# Exploring an antibody interface with GrlR

The target is GrlR, a type III secretion system negative regulator from Halomonas.

Target sequence: MDNGLYAVHFRAAGDEGTGVVAISDGSVNGGDRSHYYQGKLEQNGQETRATLAVSQYNPAYDSIFGSAGNFEVEVSGPSSEKGFELTGSIKGNPSQKVNISGHYLKPLV

Starting antibody Fv, with each chain numbered sequentially: VH: QVQLVQSGGEVKKPGASVKVSCKASGYTSDNSITSWVRQAPGQGLEWMGWIFGAYGVTKYAQKVQGRVSMTIDTHTSTANMELRSLRSDDTAVYYCAKYIQDPSNPGLGFVVAVWGQGTTVTVSS VL: DVVMTQSPLSLPVTLGQPASISCRSSQSLSSRRSLRRFSWFQQRPGQSPRRLIYKVSSRDSGVPDRFSGSGSGTDFTLKISRVEAEDVGVYYCMQDKEGVQTFGGGTKVEIK

In silico complex, binder last:
């Protein structure tokens, strides 16, 4: 997976959201209008595994999981040099499923 | 157990400012919403705004926008609400309320709610 | 802003009888996110408000099970299955869509 800025789209339980992340040497940092994310990617061939810490900075808007505040997400799935399609759940709440897709935008400066 | 203790009542003249404080005890996280609600004599509840944790993100009711400031000092666990350019119709009991994430159930959001005892502000000419 | 309209404004009730309070919103609260932001509050005479119900129907800690909430869209209801003397006070609905909190005008419950 190339280092760069990525558009991300997350979906759960009939709700969805979008954000932007910077991916650099397995480190992920990004956010949206109400939350920011920090985490790490581990790649094994064309499979990527990620753990993301999600923090709320604006309580006017809930996450796609409702008023979740701060939480962690564990996801895995196929990836390429320019994109990924990951599935998983909130850590500690495996019934709260999430899908995260990403698309490369631009190189980092 | 989280408890909120507010500052004492005040009498002010029109045009002055008032600052009401709200100190939390038993609270250990910056991850909370402090909402301010007032109640004029014989009237219902009126939301004034909220501040979110140490991030300082605020939202104010349109009626008081431009006259109100809300801050929080995370070192003392004290929220402050300042209302400027006071009028007689600002006479009310002012409440703080905190909404707190339950630490034993992460991912449930801000489900714990606690209210202060209220602070009477009287604006008289 | 979402306007919350309560009825009745005054509700005299006989001890042990049921009570029902209605709240109508000027905008639909039909999404999961907006329903999570609907609450009922009680204010006993001379006391601070307290939250009774959050997320339309979830009782707060220490709230007796004689209190129940329901509703969706524009219409919400708080029910007390058997009114007790300690239930005297004013009841408020509240919504918090997009972080803008608005209260209903209140319903005064009295024993008669």

All structures and binding effects here come from computation, not from measurement.

## 1. What do VH F52->I and G109->S do?

VH F52 rests against target Q56, Y57 and P59, while VH G109 shares a backbone hydrogen bond with target S67.

Prediction: The pair is predicted to weaken binding. The variant cannot be placed reliably on the target, so contacts offer no explanation.

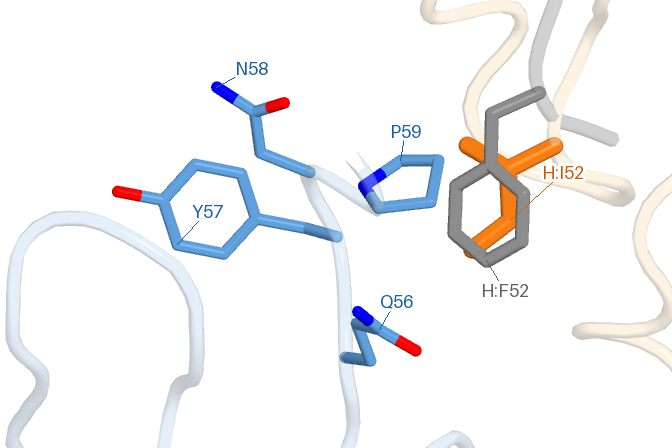
VH F52->I beside target Q56, Y57 and P59, with the old side chain gray, the new one orange and the target blue. In every panel, a dashed line is a polar contact in that particular model; the description keeps to bonds found in a majority of the models.

## 2. What about VH F52->K with VL R33->N?

VH F52 covers target Q56, Y57 and P59. VL R33 forms a salt bridge with target D15, touches target I64 and lies near the target's own, like-charged R33.

Prediction: The calculation disfavors this variant. Its pose is uncertain, though losing the aromatic ring or the salt bridge could be responsible.

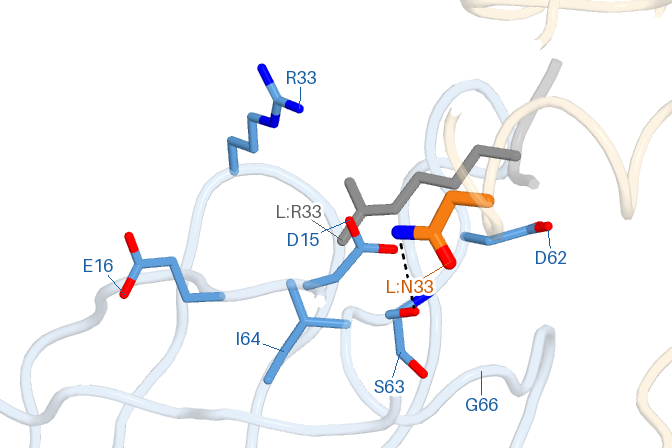
VL R33->N near target D15, R33 and I64.

## 3. How do VH Y55->S and G107->S fare?

VH Y55 leans on target Y36 and hydrogen-bonds to it. VH G107, in CDR-H3, only grazes target S67, A68 and N70.

Prediction: This variant is predicted to bind better and becomes the best design so far.

VH S55 sits against target Y57 and hydrogen-bonds to its backbone, while VH S107 stays peripheral. VL R36 gains a bond to the target G66 backbone, although VH Q101 loses its bond to target N70 and VH F110 leaves target G69. Serine's short hydroxyl may suit the exposed backbone, but neither mutation is tested alone.

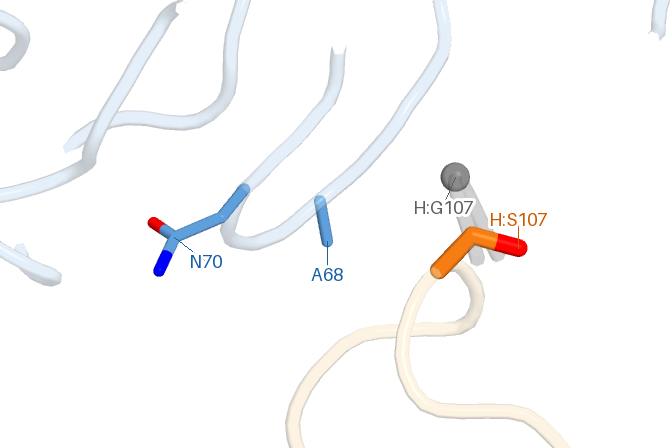
VH G107->S near target A68 and N70.

## 4. What happens with VH F52->R and VL R33->W?

VH F52 still meets target Q56, Y57 and P59, and VL R33 still pairs with target D15.

Prediction: Binding is predicted to weaken sharply, and no dependable pose emerges. Arginine may be a poor substitute for a nonpolar ring, and tryptophan cannot form the salt bridge.

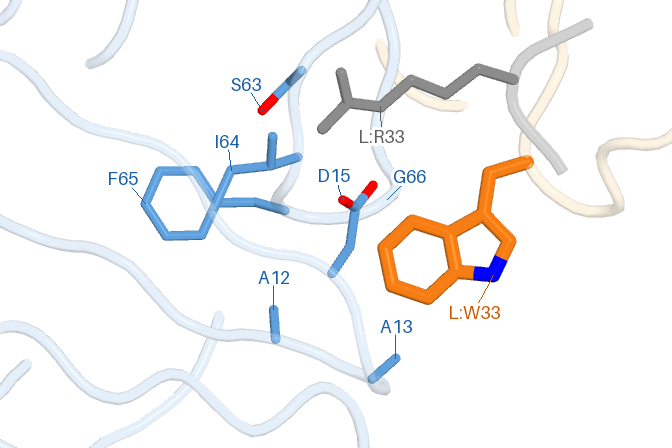
VL R33->W laid onto the earlier design's pose, near target A13, D15 and I64.

## 5. What comes of VH F52->D, VH L108->F and VL R37->K?

VH F52 lies on target Q56, Y57 and P59, and VH L108 brushes target A68. VL R37 hydrogen-bonds to the backbone of target P59 and A60 and forms a salt bridge with target D62.

Prediction: The combination is strongly disfavored by the calculation. Its placement is unresolved, but a charge at VH 52 or the loss of arginine's branched hydrogen-bonding group could be costly.

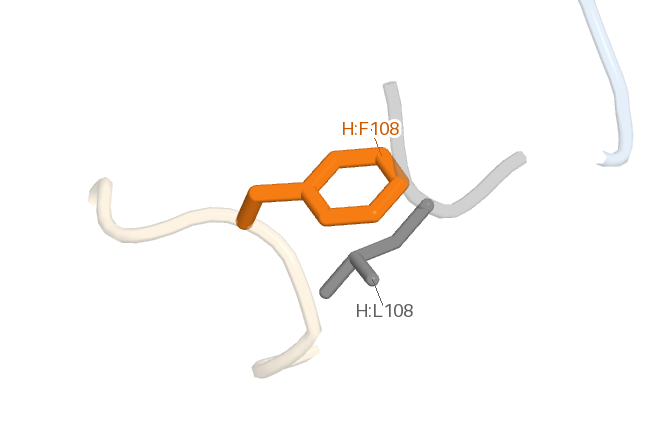
VH L108->F laid onto the earlier design's pose, with no target residue close enough to draw.

## 6. How do VH F110->Y and VL R32->K affect binding?

VH F110 makes only glancing contact with target Q56. VL R32 hydrogen-bonds to the target A13 backbone.

Prediction: These mutations are predicted to strengthen binding, and both carry forward.

VH Y110 now hydrogen-bonds to target Q56, while VL K32 hardly reaches target A13. Tyrosine keeps the ring and adds a hydroxyl suited to glutamine's amide, which may outweigh the lost bond, though the two effects cannot be separated.

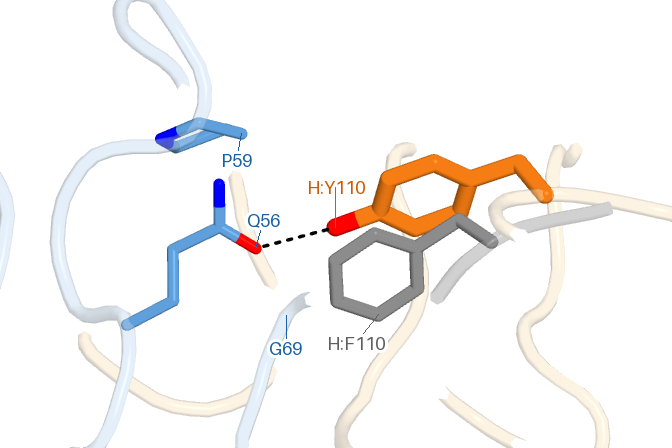
VH F110->Y with target Q56, P59 and G69.

## 7. What follows from VH F52->L and VL K55->E?

In the best design so far, VH F52 touches target Y57 and P59. VL K55, in CDR-L2, has no consistent target partner.

Prediction: The variant is predicted to bind much worse.

VH L52 touches the same residues, and VH Q101 and Y110 even gain contacts along target A68 to N70. The contacts do not explain the loss.

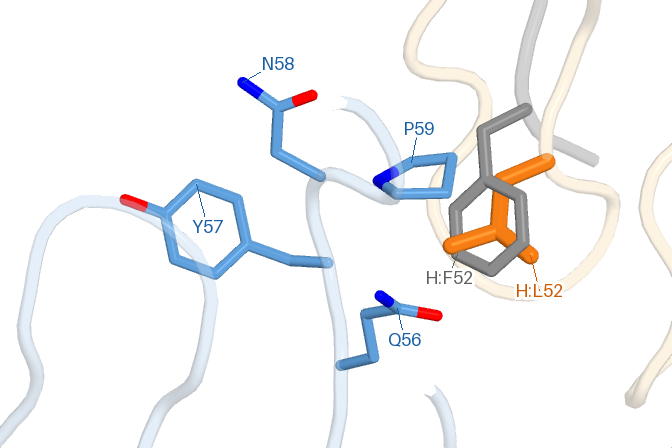
VH F52->L beside target Q56, Y57 and P59.

## 8. What do VH G53->R, VH V57->I and VL S34->D change?

VH V57, in CDR-H2, rests against target Y57 and N58. Neither VH G53 nor VL S34 holds a lasting target contact.

Prediction: The calculation favors this variant, making it the best design so far.

VH R53 and VL D34 find no steady partners, and VH I57 only skims target Y57. Elsewhere, VL R33 trades target D15 and I64 for hydrogen bonds to the target P59 and A60 backbone. VH P106 gains contact with target G69, and VH W50 loses target A60. The benefit may be indirect, through repositioned loops.

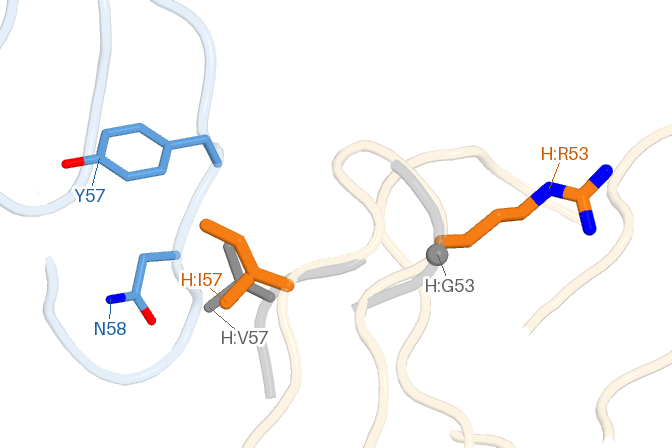
VH V57->I and G53->R with target Y57 and N58.

## 9. How does VH F52->Y with VL E98->S compare?

VH F52 spans target Q56, Y57 and P59. VL E98, in CDR-L3, lies against target Y61.

Prediction: Much weaker binding is predicted.

VH Y52 adds a hydrogen bond to the target Q56 backbone, and VL R37 gains a salt bridge with target D62. However, VL S98 no longer reaches target Y61, and VH P106 loses target G69. That packing may matter more than the added polar contacts.

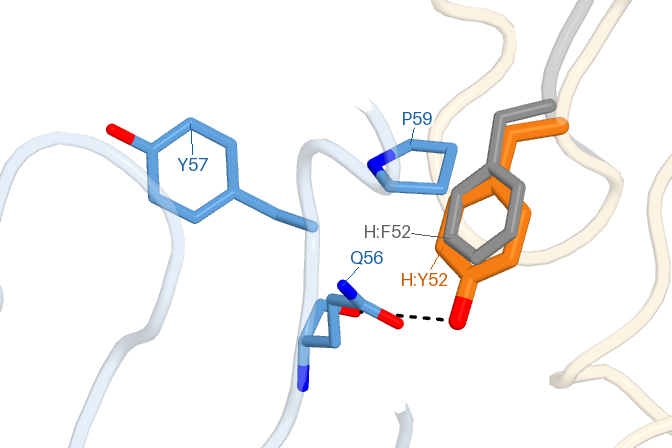
VH F52->Y with target Q56, Y57 and P59.

## 10. What is the effect of VH A54->K and I57->L?

Both sit at the edge of the interface, VH A54 by target Q56 and VH I57 by target Y57.

Prediction: This pair is disfavored by the calculation.

VH K54 hydrogen-bonds to target N70 and the target Q56 backbone, and VH L57 meets target N58. Meanwhile, VH N31 loses its own bond to target N70, so the lysine may be displacing a useful partner.

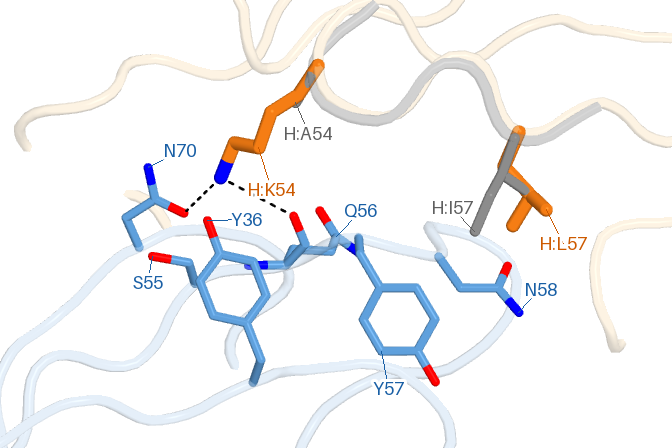
VH A54->K and I57->L near target Q56, Y57, N58 and N70.

## 11. What about VH P106->L, VH L108->V and VL K32->R?

VH P106 nestles against target A68 and G69. The other two residues make no regular target contact.

Prediction: Predicted binding is about the same, so the mutations are not kept.

VH L106 retains only target G69. VL R32 forms a salt bridge with target D15 and bonds to the target I64 backbone. Gains and losses may cancel.

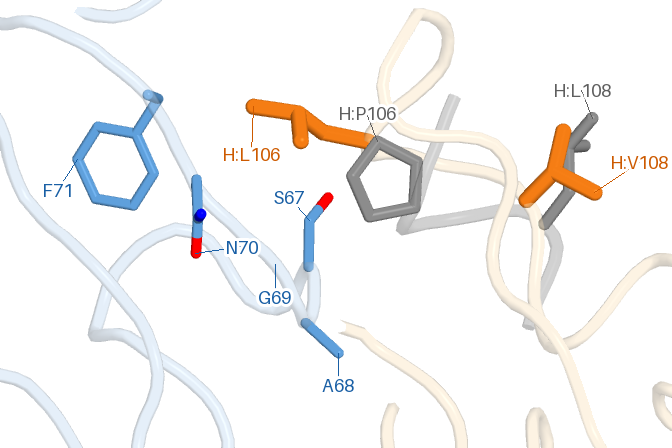
VH P106->L and L108->V near target A68, G69 and N70.

## 12. What do VH L108->V and VL S58->D do?

Neither VH L108 in CDR-H3 nor VL S58 in CDR-L2 consistently touches the target.

Prediction: The calculation finds little difference, and the best design so far stands. The new side chains also lack steady partners, which probably explains the tolerance.

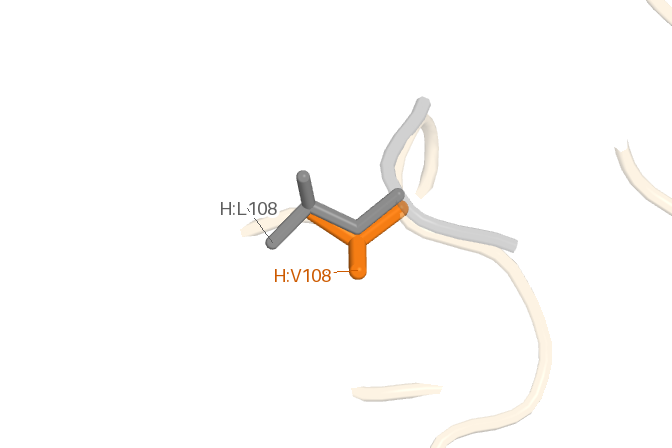
VH L108->V, with no target residue near enough to show.

## 13. How do VH I57->P and P106->I fare?

VH I57 lightly contacts target Y57, while VH P106 sits against target A68 and G69.

Prediction: This variant is predicted to bind far worse and yields no trustworthy pose. Proline restricts the backbone, so adding one to CDR-H2 and removing one from CDR-H3 could reshape either loop.

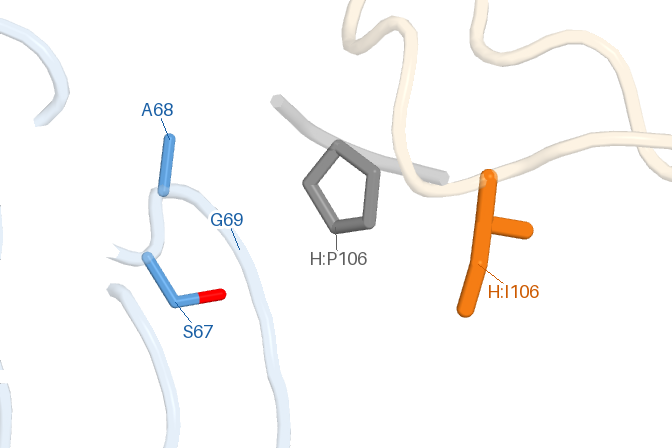
VH P106->I laid onto the earlier design's pose, near target S67, A68 and G69.

## 14. What happens with VH F52->Y, VH P106->I and VL E98->D?

VH F52 contacts target Q56, Y57 and P59, VH P106 meets target A68 and G69, and VL E98 touches target Y61.

Prediction: Together they are predicted to weaken binding.

VH Y52 keeps the ring's contacts. VH I106 hydrogen-bonds to target S67 through its backbone and reaches target F71 and I90. The shorter VL D98 only grazes target A60 and Y61, a possible cost that cannot be separated from the other mutations.

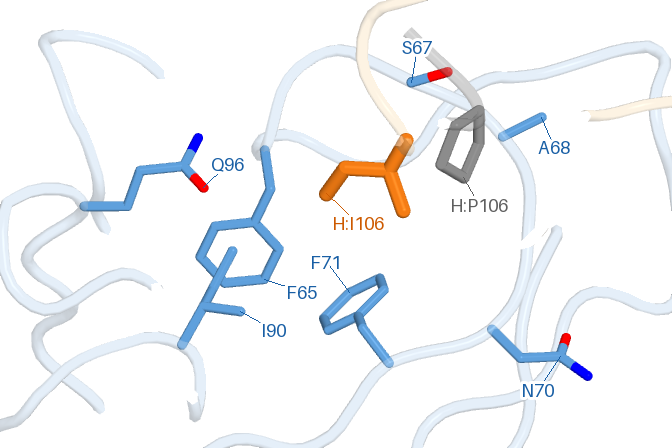
VH P106->I among target S67, F71 and I90.

## The resulting design

Variant 8 is the best overall, carrying VH G53->R, Y55->S, V57->I, G107->S and F110->Y, plus VL R32->K and S34->D. It is predicted to bind far better than the start, with moderate confidence in its modelled interface.

Final sequences: VH: QVQLVQSGGEVKKPGASVKVSCKASGYTSDNSITSWVRQAPGQGLEWMGWIFRASGITKYAQKVQGRVSMTIDTHTSTANMELRSLRSDDTAVYYCAKYIQDPSNPSLGYVVAVWGQGTTVTVSS VL: DVVMTQSPLSLPVTLGQPASISCRSSQSLSSKRDLRRFSWFQQRPGQSPRRLIYKVSSRDSGVPDRFSGSGSGTDFTLKISRVEAEDVGVYYCMQDKEGVQTFGGGTKVEIK

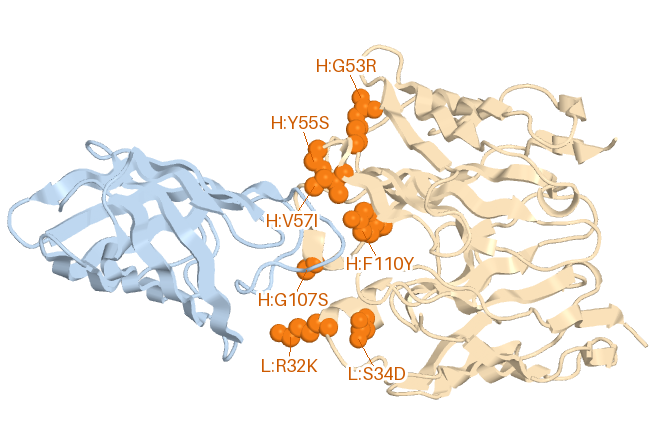
The final complex, with the target pale blue, the binder pale orange and side chains that differ from the start as orange spheres.

## What GrlR wants from a binder

The predictions favor covering target Q56 to D62 and A68 to N70. Target P59 takes nonpolar packing from VH I33, W50 and F52. Phenylalanine is the safest choice at VH 52: every variant replacing it is disfavored, although each carries other mutations too.

Around that core, the favored design uses polar side chains. VH S55 and VL R33 hydrogen-bond to the target backbone, VH N31 bonds to target N70, and VL R36 pairs with target D62. Tyrosine at VH 110 belongs to a favored variant, though its bond to target Q56 is not among the final contacts. Compact VH P106 fits target A68 and G69, and VL E98 has the length to reach target Y61.

The predictions advise against shortening VL E98, replacing VL R33 or putting proline at VH 57, though all of this evidence comes from combined mutations. Extra contacts alone are a poor guide, since several variants gain them and are still predicted to bind worse.